# Notebook: nanobody substitutions against glucosyl-3-phosphoglycerate synthase

The target was a bacterial glucosyl-3-phosphoglycerate synthase, an enzyme that transfers glucose onto 3-phosphoglycerate; the chain used may be one domain of it. The binder was a nanobody, a single antibody domain of 119 residues that usually meets its target through three loops, CDR1, CDR2 and CDR3. Residues are numbered sequentially along each chain as shown, not by an antibody scheme.

Target sequence: MRKKVSVLIPAYNEAKYIFQTVAAVKKIPEVDEVFVIDDASTDNTSELAKKAGAEVLTLRENHGKGGALNKGIALATGDVIALIDGDVGETASEVRKLIMPVIEGKADMTIARFPKAKKKGGFGLVKGLARNGIKLLTGLEMAAPLSGQRAMTREVIRAIGRFSSGYGVEVGLTIDIARKGYKILEVDVNMTHAETGRDLRGFIHRGKQFMHVSKVLARRLIMR

Starting nanobody: EVQLQESGGGLVQAGGSLRLSCAASGRTSGLVAMGWFRQAPGKEREFVAEIFWNGGITYYADSVKGRFTISRDNAKNTVYLQMNSLKPEDTAVYYCAAIDRSNLDWAYWGQGTQVTVSS

Modelled complex:
């Protein structure tokens, strides 16, 4: 039997990229459903996602990435679930590389590994915290611990239960799945997405993510 | 097209319990989720709980977790909200709502049922 594939795209104020992201995913032959979960955007993200051919759930208030994904999972009917950020644009076609190993049974979950990018003045503290925390709690050495682009089986989804908010989604997911003995594979993909700069707004954003990841690690350290 | 009818509201003392019901009628074959929202006087309508048809998956607002339980009657298009350990701040008009596959939005709403929790 051919496995059904659902792609979930959480989005908040992604009008600039969401059309291209959805359009690229819709062209993938193996993808059966594309859901955009519009997390209470104030721009025309929902309208553009619908125009690109996605099924769109528009939330009345912001629930964060984890909250949006939880609702998308409840709507999805696929045997394989892929997660892609709304700002990936036309490079979202690369999600097929995440989907295929899961369909083929070579992995229970795949995680996108981007090409090694030159440092652009960003801070790697959040990534370092996540990488070291995952290694401490699971023994896994992860190159892309904060990657939001993933594919997994419905069985893995059931094992996760409820997704966390913020960057904790990616970190907590990896820890929980590794601890349950599922096979995780990092897959090289040529994806791009928006990055927060080093200005004041970017600094505040990274601080919030650091705190979110810290909470996720502390919780899992306690609840072993 | 889809009509929602709430029942079960009333007056209850703090610490007490109530069970709200919401029956869906009309063109219900496309429903994918139902839920409860509430609106206290002078406040915005807020999410309380929801249940999705796929897998019976439920979600709750933080303020009601562990006290409220949403459930669905498999033989009917009826959802229930069991409200335990009620507090005065739970006083509100409670609205049933539904999501249809065709527009994936909380497009259908009941008329509301009053819940009043006295101290």
């Amino acid at each position: 039997m051919r496995k059904k594939v659902s792609v979930l795209i959480p989005a908040y104020n992604e009008a600039k990229y969401i059309f291209q992201t959805v359009a690229a995913v819709k062209k993938i032959p193996e993808v059966d459903e594309v859901f955009v979960i519009d997390d209470a955007s104030t721009d025309n993200t929902s309208e553009l996602a619908k125009k690109a051919g996605a099924e769109v759930l528009t939330l009345r208030e912001n629930h964060g990435k984890g909250g949006a994904l939880n609702k998308g999972i409840a709507l999805a009917t696929g045997d394989v679930i892929a997660l892609i950020d709304g700002d990936v644009g036309e490079t979202a076609s690369e999600v097929r590389k995440l989907i295929m190993p899961v369909i083929e049974g070579k992995a229970d979950m795949t995680i996108a590994r981007f090409p090694k990018a030159k440092k652009k003045g960003g801070f790697g503290l959040v990534k370092g915290l996540a990488r070291n925390g995952i290694k401490l709690l699971t023994g896994l050495e992860m190159a892309a611990p904060l990657s939001g682009q993933r594919a997994m089986t419905r069985e893995v989804i059931r094992a996760i239960g409820r997704f966390s908010s913020g960057y904790g989604v990616e970190v907590g997911l990896t820890i929980d799945i590794a601890r349950k003995g599922y096979k995780i594979l990092e897959v090289d993909v040529n994806m791009t997405h928006a990055e927060t700069g080093r200005d004041l707004r970017g600094f505040i954003h990274r601080g919030k993510q650091f705190m979110h990841v810290s909470k996720v690690l502390a919780r899992r350290l306690i609840m072993r | 097209e889809v009509q929602l009818q709430e029942s079960g509201g009333g007056l209850v003392q703090a610490g007490g319990s109530l069970r709200l019901s919401c029956a869906a009628s009309g063109r219900t074959s496309g429903l994918v989720a139902m839920g409860w929202f509430r609106q206290a006087p002078g406040k915005e309508r807020e999410f309380v709980a929801e249940i999705f048809w796929n897998g019976g998956i439920t979600y709750y607002a933080d303020s009601v977790k562990g006290r409220f339980t949403i459930s669905r009657d498999n033989a009917k298009n009826t959802v229930y909200l069991q409200m335990n350990s009620l507090k005065p701040e739970d006083t509100a008009v409670y609205y049933c709502a539904a999501i249809d596959r065709s527009n994936l939005d909380w497009a259908y709403w009941g008329q509301g049922t009053q819940v009043t929790v006295s101290s």

All structures here were modelled, and every change in binding was a computed prediction, never a measurement.

The starting design had no trustworthy placement on the target, so it was not possible to say what its side chains touched. It served as the first template. Each variant was compared with the template of the moment and replaced it only if predicted to bind better.

## E50N

This substitution exchanged an acidic side chain in CDR2 for a shorter, neutral amide. With the template unplaced, no contact could be assigned to E50.

Annotation for E50N: probably a worse binder. The template stayed as it was. N50 had no reliable contacts either. The loss of negative charge may have mattered, but the model could not show where.

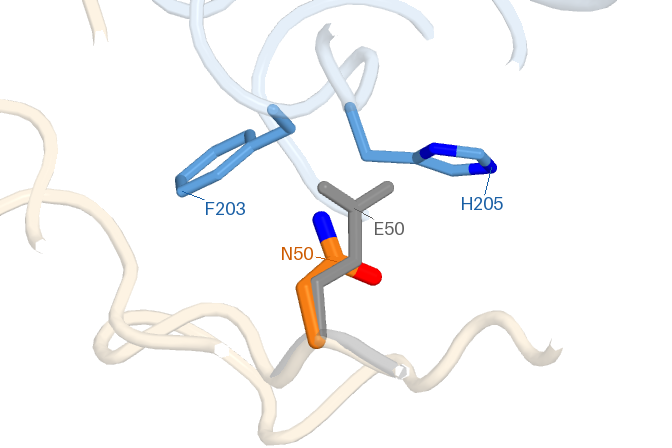
Close-up of E50N, with the old binder laid onto the new pose: old side chain gray, new one orange, and target residues F203 and H205 blue. Each close-up shows one of several predicted models, with close polar atoms joined by dashes; the description keeps to bonds found in a majority of the models.

## R101P

R101 sits in CDR3. The substitution replaced its long, positively charged side chain with the compact, rigid ring of proline. What R101 touched was unknown.

One would expect the R101P variant, compared with the template, to bind the target more weakly. R101 was kept. P101 could not be placed with confidence. Proline can neither carry the charge nor flex as arginine does, and either loss might have contributed.

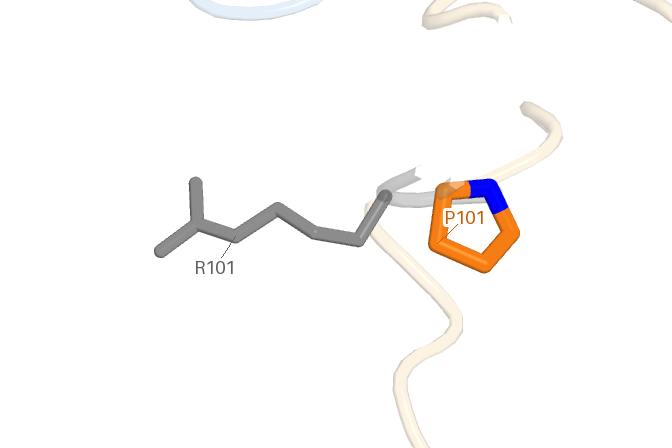
Close-up of R101P, with the old binder laid onto the new pose and no target residue close enough to be drawn.

## I99V

Also in CDR3, this substitution trimmed isoleucine to valine, a slightly smaller side chain of the same greasy character. I99 had no assignable contact beforehand.

Introducing I99V into the binder was predicted to lower its affinity for the target, so I99 remained. The variant's placement was again unreliable, and nothing in the model explained why so small a trim should cost binding.

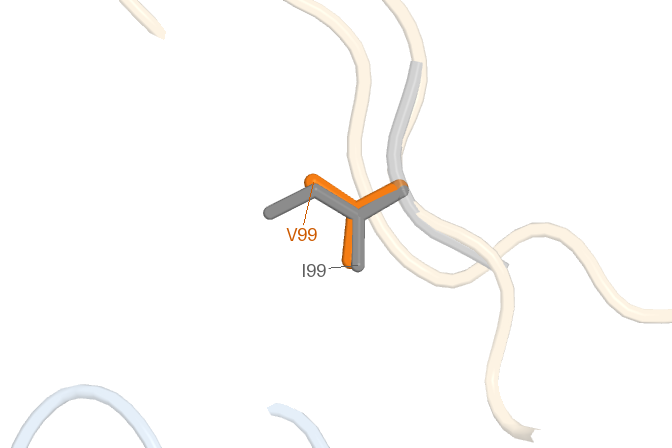
Close-up of I99V, with the old binder laid onto the new pose and no target residue close enough to be drawn.

## F52Q

F52 lies in CDR2. Here its aromatic ring gave way to a flexible, polar amide. The ring's partners on the target were not known.

Annotation for F52Q: probably a worse binder. F52 was retained. Q52 had no dependable contacts, though losing a broad aromatic surface was a plausible cause.

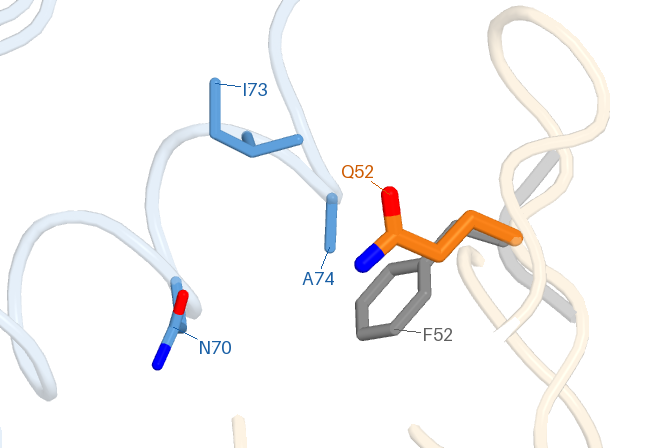
Close-up of F52Q, with the old binder laid onto the new pose and target residues N70, I73 and A74 drawn.

## F52R

The same CDR2 position was tested with arginine, which is long like glutamine but positively charged. The template was unchanged, so F52 still had no assigned partners.

One would expect the F52R variant, compared with the template, to bind the target more weakly. The phenylalanine stayed. R52 was not reliably placed. Its length evidently did not make up for the missing ring, if the ring was what counted.

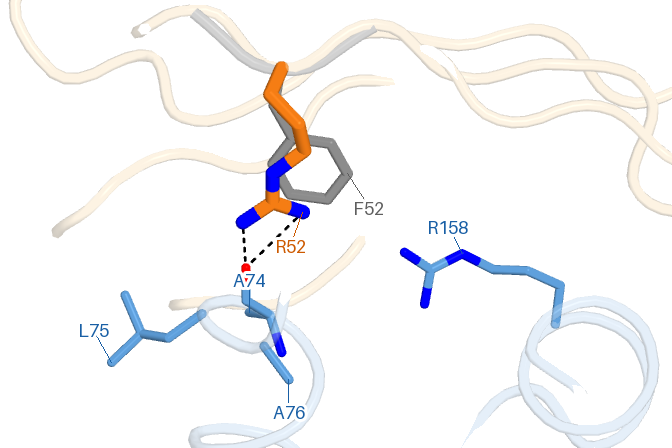
Close-up of F52R, with the old binder laid onto the new pose and target residues A74, L75, A76 and R158 drawn.

## F52G

Glycine removed the side chain at position 52 altogether. As before, the contacts of F52 were unresolved.

Introducing F52G into the binder was predicted to lower its affinity for the target, and F52 was kept once more. No firm contact appeared at G52. The result fitted a need for side-chain bulk here, without proving it.

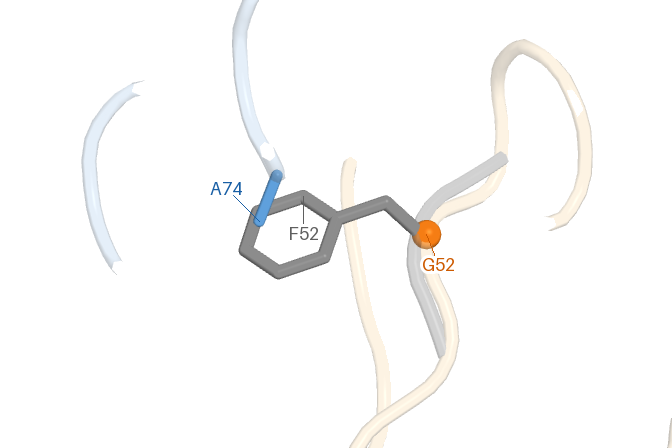
Close-up of F52G, with the old binder laid onto the new pose and target residue A74 drawn.

## Y59S

Y59 stands near the end of CDR2. The substitution swapped a large aromatic residue for a small one, keeping a hydroxyl group. Y59 had no contact that could be trusted.

Annotation for Y59S: probably a better binder. S59 joined the template. The variant settled into a confident predicted pose, in which S59 formed a hydrogen bond with target K71, a helix residue. Both side chains can hydrogen-bond, so the smaller size of serine may have been what helped.

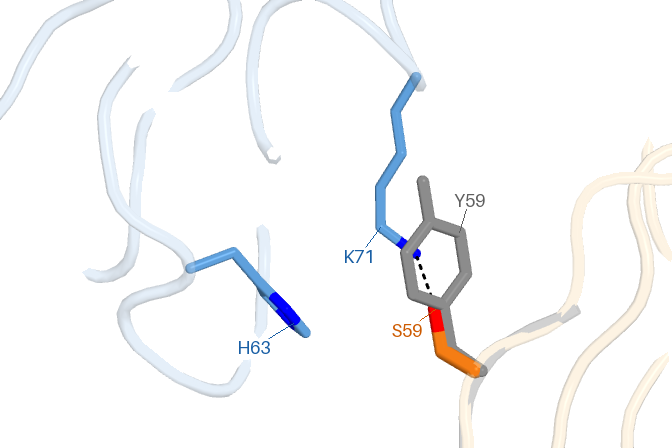
Close-up of Y59S, with the old binder laid onto the new pose and target residues H63 and K71 drawn.

## L104F

With the template now placed, CDR3 residue L104 could be seen against target F35, E55, V56 and L57, all in strands, and L75 on a helix. The substitution replaced this branched side chain with a larger, flat ring.

One would expect the L104F variant, compared with the template, to bind the target much more weakly. L104 was kept. The confident pose was lost, leaving F104 without reliable contacts. Phenylalanine is also greasy, so a poor fit of its size or shape is the likelier explanation.

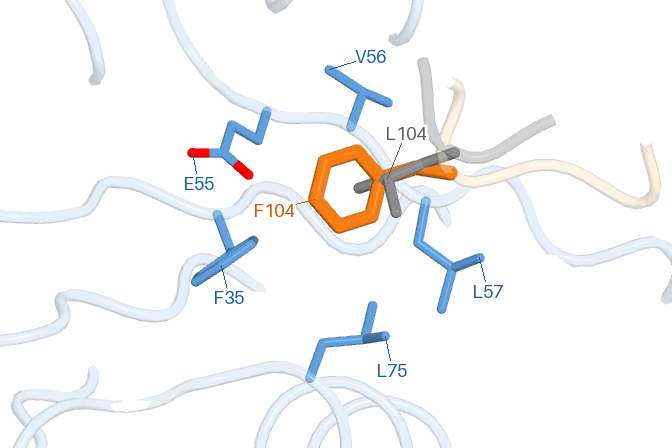
Close-up of L104F, with target residues F35, E55, V56, L57 and L75 drawn.

## I57L

I57, in CDR2, rested against target N70. Leucine has the same number of carbons as isoleucine but branches one position further out.

Introducing I57L into the binder was predicted to raise its affinity for the target, and L57 entered the template. L57 kept its contact with N70 and added K71 and A74 on the same target helix. Nearby, binder N54 shifted its hydrogen bond from the backbone of target A74 to that of A76 and no longer lay against A74. The wider contact of L57 was a reasonable, though not certain, source of the gain.

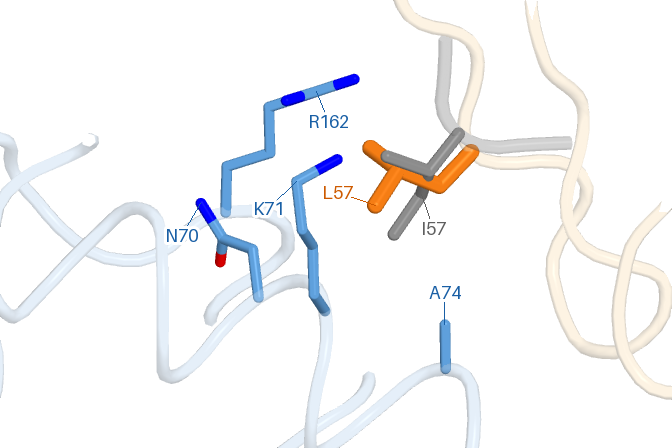
Close-up of I57L, with target residues N70, K71, A74 and R162 drawn.

## A33V + F52Y

Two substitutions were made together. In CDR1, A33 became the somewhat larger valine; A33 had no lasting contact with the target. In CDR2, F52 became tyrosine, which adds a hydroxyl to the ring. F52 lay against target K71, A74 and L75.

Annotation for A33V + F52Y: probably a better binder. Both changes were carried forward. Y52 touched the same three target residues as F52 had, V33 still made no lasting contact, and the hydrogen bond from N54 to the backbone of A76 disappeared. These contacts did not explain the gain, and the two substitutions were never tested apart.

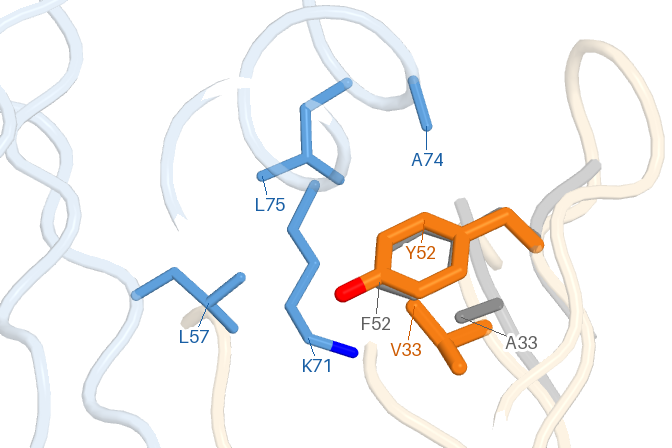
Close-up of F52Y and A33V, with target residues L57, K71, A74 and L75 drawn.

## Y52V

This variant returned to position 52, replacing the new tyrosine with a short, branched, greasy side chain. Y52 had been covering target K71, A74 and L75.

One would expect the Y52V variant, compared with the template, to bind the target much more weakly. Y52 stayed. The pose was no longer confident, and V52 had no reliable partners. Valine is nonpolar but has no ring, so greasiness alone was probably not enough here.

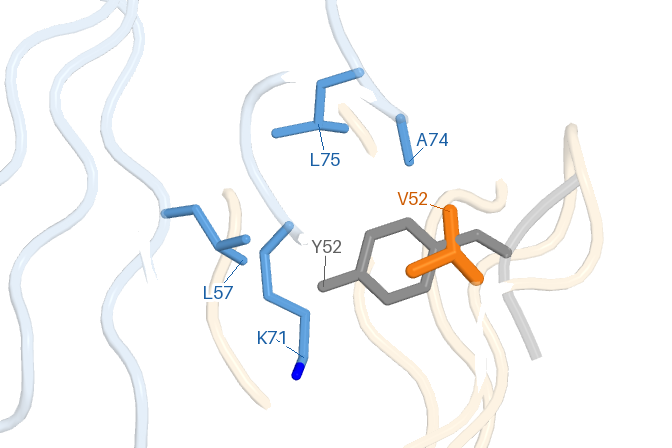
Close-up of Y52V, with target residues L57, K71, A74 and L75 drawn.

## V32K

V32, in CDR1, sat against target L75. Lysine is longer and positively charged.

Introducing V32K into the binder was predicted to lower its affinity for the target by a large margin, so V32 was retained. K32 still touched L75, but binder R101 lost its contact with target F35. A charged group is a poor match for a greasy leucine, which may account for part of the loss.

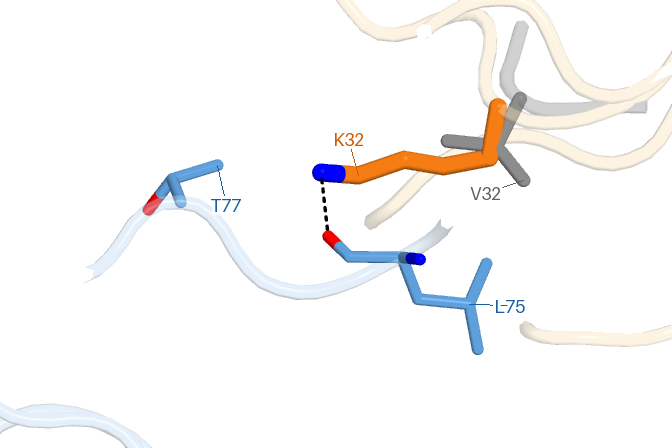
Close-up of V32K, with target residues L75 and T77 drawn.

## E50W + L104F

This double substitution put a large aromatic residue at each of two positions. In the template, E50 formed a salt bridge with target K71, while L104 lay against F35, E55, V56, L57 and L75.

Annotation for E50W + L104F: probably a much worse binder. Neither change was adopted. Both new side chains lacked a dependable placement. L104F had already failed badly in prediction on its own, so the added harm from E50W, if any, could not be separated. Tryptophan cannot replace the charge that E50 offered K71.

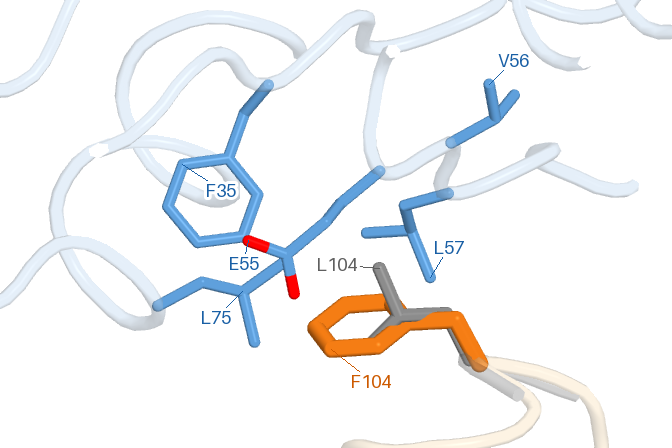
Close-up of L104F from the double variant, laid onto the earlier design's pose, with target residues F35, E55, V56, L57 and L75 drawn.

## R101W

R101 formed salt bridges with target E33 and E55 and also lay against F35 and E55. The substitution exchanged it for tryptophan, which is large and aromatic but uncharged.

One would expect the R101W variant, compared with the template, to bind the target much more weakly. R101 was kept. W101 had no trustworthy contacts. The likely reason is the loss of a positive charge facing two acidic residues.

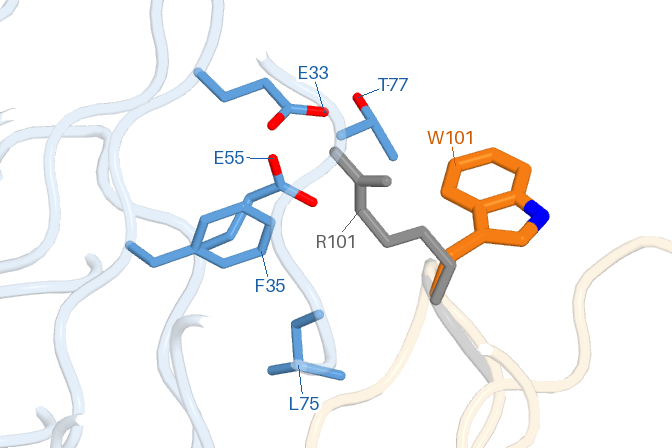
Close-up of R101W, laid onto the earlier design's pose, with target residues E33, F35, E55, L75 and T77 drawn.

## Y52Q

Glutamine was tried at position 52 again, this time in place of tyrosine and in a template with a confident pose. Y52 still contacted target K71, A74 and L75.

Introducing Y52Q into the binder was predicted to lower its affinity for the target by a large margin. Y52 remained. Q52 could not be placed reliably. Glutamine is polar but not aromatic, so the ring again looked like the feature that mattered.

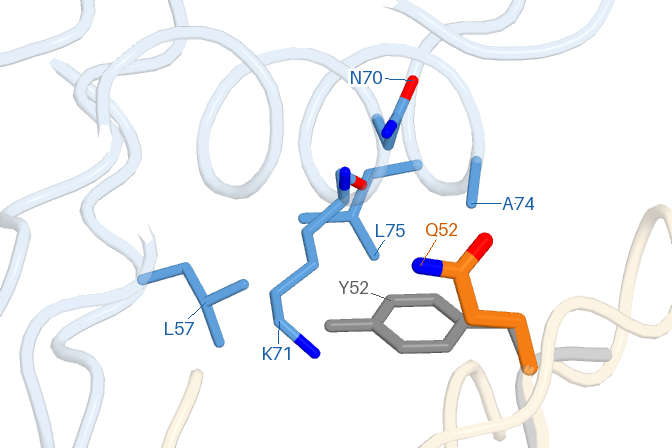
Close-up of Y52Q, laid onto the earlier design's pose, with target residues L57, N70, K71, A74 and L75 drawn.

## W106H

W106, in CDR3, only grazed target R60. Histidine is a smaller, more polar ring.

Annotation for W106H: probably a much worse binder. W106 was kept. H106 made no lasting contact. Binder D105 gained a salt bridge with target K50, but Y52 lost L75, L57 lost A74 and L104 lost F35. The damage may therefore have come through a shifted interface more than through the slight contact of W106 itself.

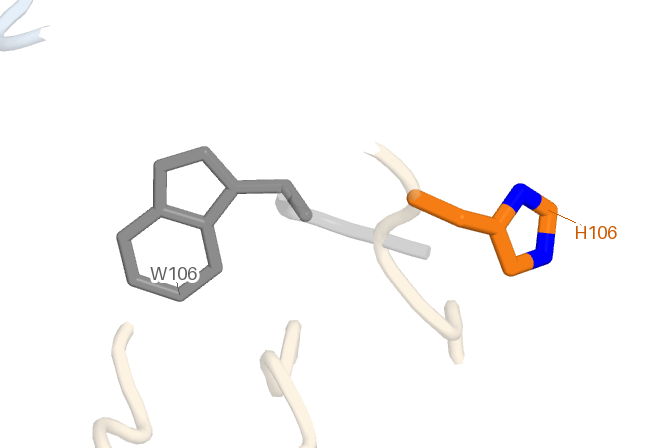
Close-up of W106H, with the old binder laid onto the new pose and no target residue close enough to be drawn.

## S59D

S59 held its hydrogen bond to target K71. Aspartate is also small, but carries a negative charge.

One would expect the S59D variant, compared with the template, to bind the target more tightly. D59 replaced S59 in the template. It formed a salt bridge with K71, and this pairing of opposite charges was the probable reason for the improvement.

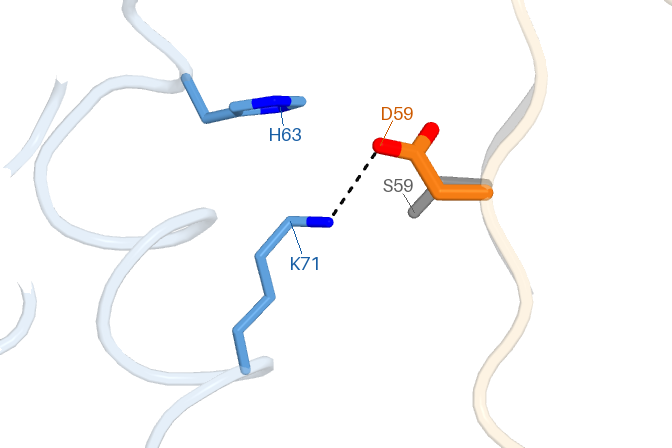
Close-up of S59D, with target residues H63 and K71 drawn.

## The finished design

The S59D variant was the best overall. It carried A33V, F52Y, I57L and, at position 59, aspartate in place of the original tyrosine. It was predicted to bind far better than the starting design, with a confident pose.

Final nanobody: EVQLQESGGGLVQAGGSLRLSCAASGRTSGLVVMGWFRQAPGKEREFVAEIYWNGGLTDYADSVKGRFTISRDNAKNTVYLQMNSLKPEDTAVYYCAAIDRSNLDWAYWGQGTQVTVSS

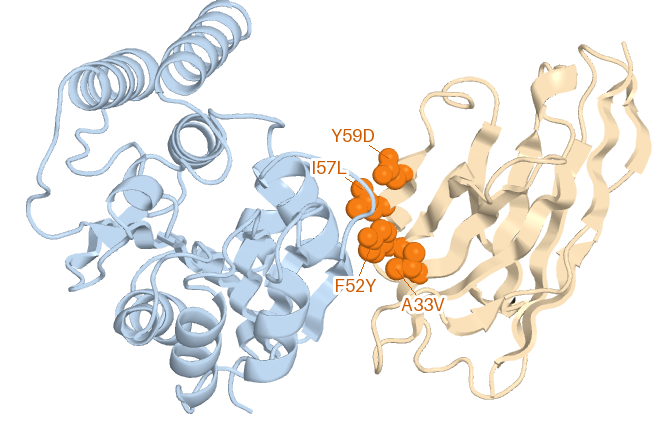
The whole final complex, with the target pale blue, the binder pale orange, and the side chains that differ from the start shown as orange spheres.

## What this target wants from a binder

The predictions favored a binder that matches charge around the edges of a greasy contact. Target K71 called for acidic partners: in the final model, D59 and E50 both formed salt bridges with it, and E50 also reached R60. At position 59, a small side chain was preferred to tyrosine, and a charged one to serine. At position 50, glutamate is the safer choice; asparagine was predicted to be worse, while tryptophan was tested only alongside L104F.

Target E33 and E55 favored the opposite charge. R101 supplied it and also lay against F35. Both proline and tryptophan there were predicted to weaken binding.

The greasy part of the site, F35, V56 and L75, suited L104, whereas phenylalanine at that position was consistently unfavorable. V32 also belonged here, against L75, and lysine was a poor substitute.

Along the target helix, position 52 favored an aromatic ring over K71, A74 and L75. Glutamine, arginine, glycine and valine all fell short. Tyrosine is a sound choice, but its advantage over phenylalanine is unproven because it arrived with A33V. Leucine at position 57 was favored over isoleucine and covered N70, K71 and A74.

Two CDR3 residues are best left alone, even though their roles are less clear: W106, whose replacement disturbed contacts elsewhere, and I99, where even a small trim was predicted to hurt. Framework residue F47, resting against target R60 in the final model, was never varied, so its importance remains open.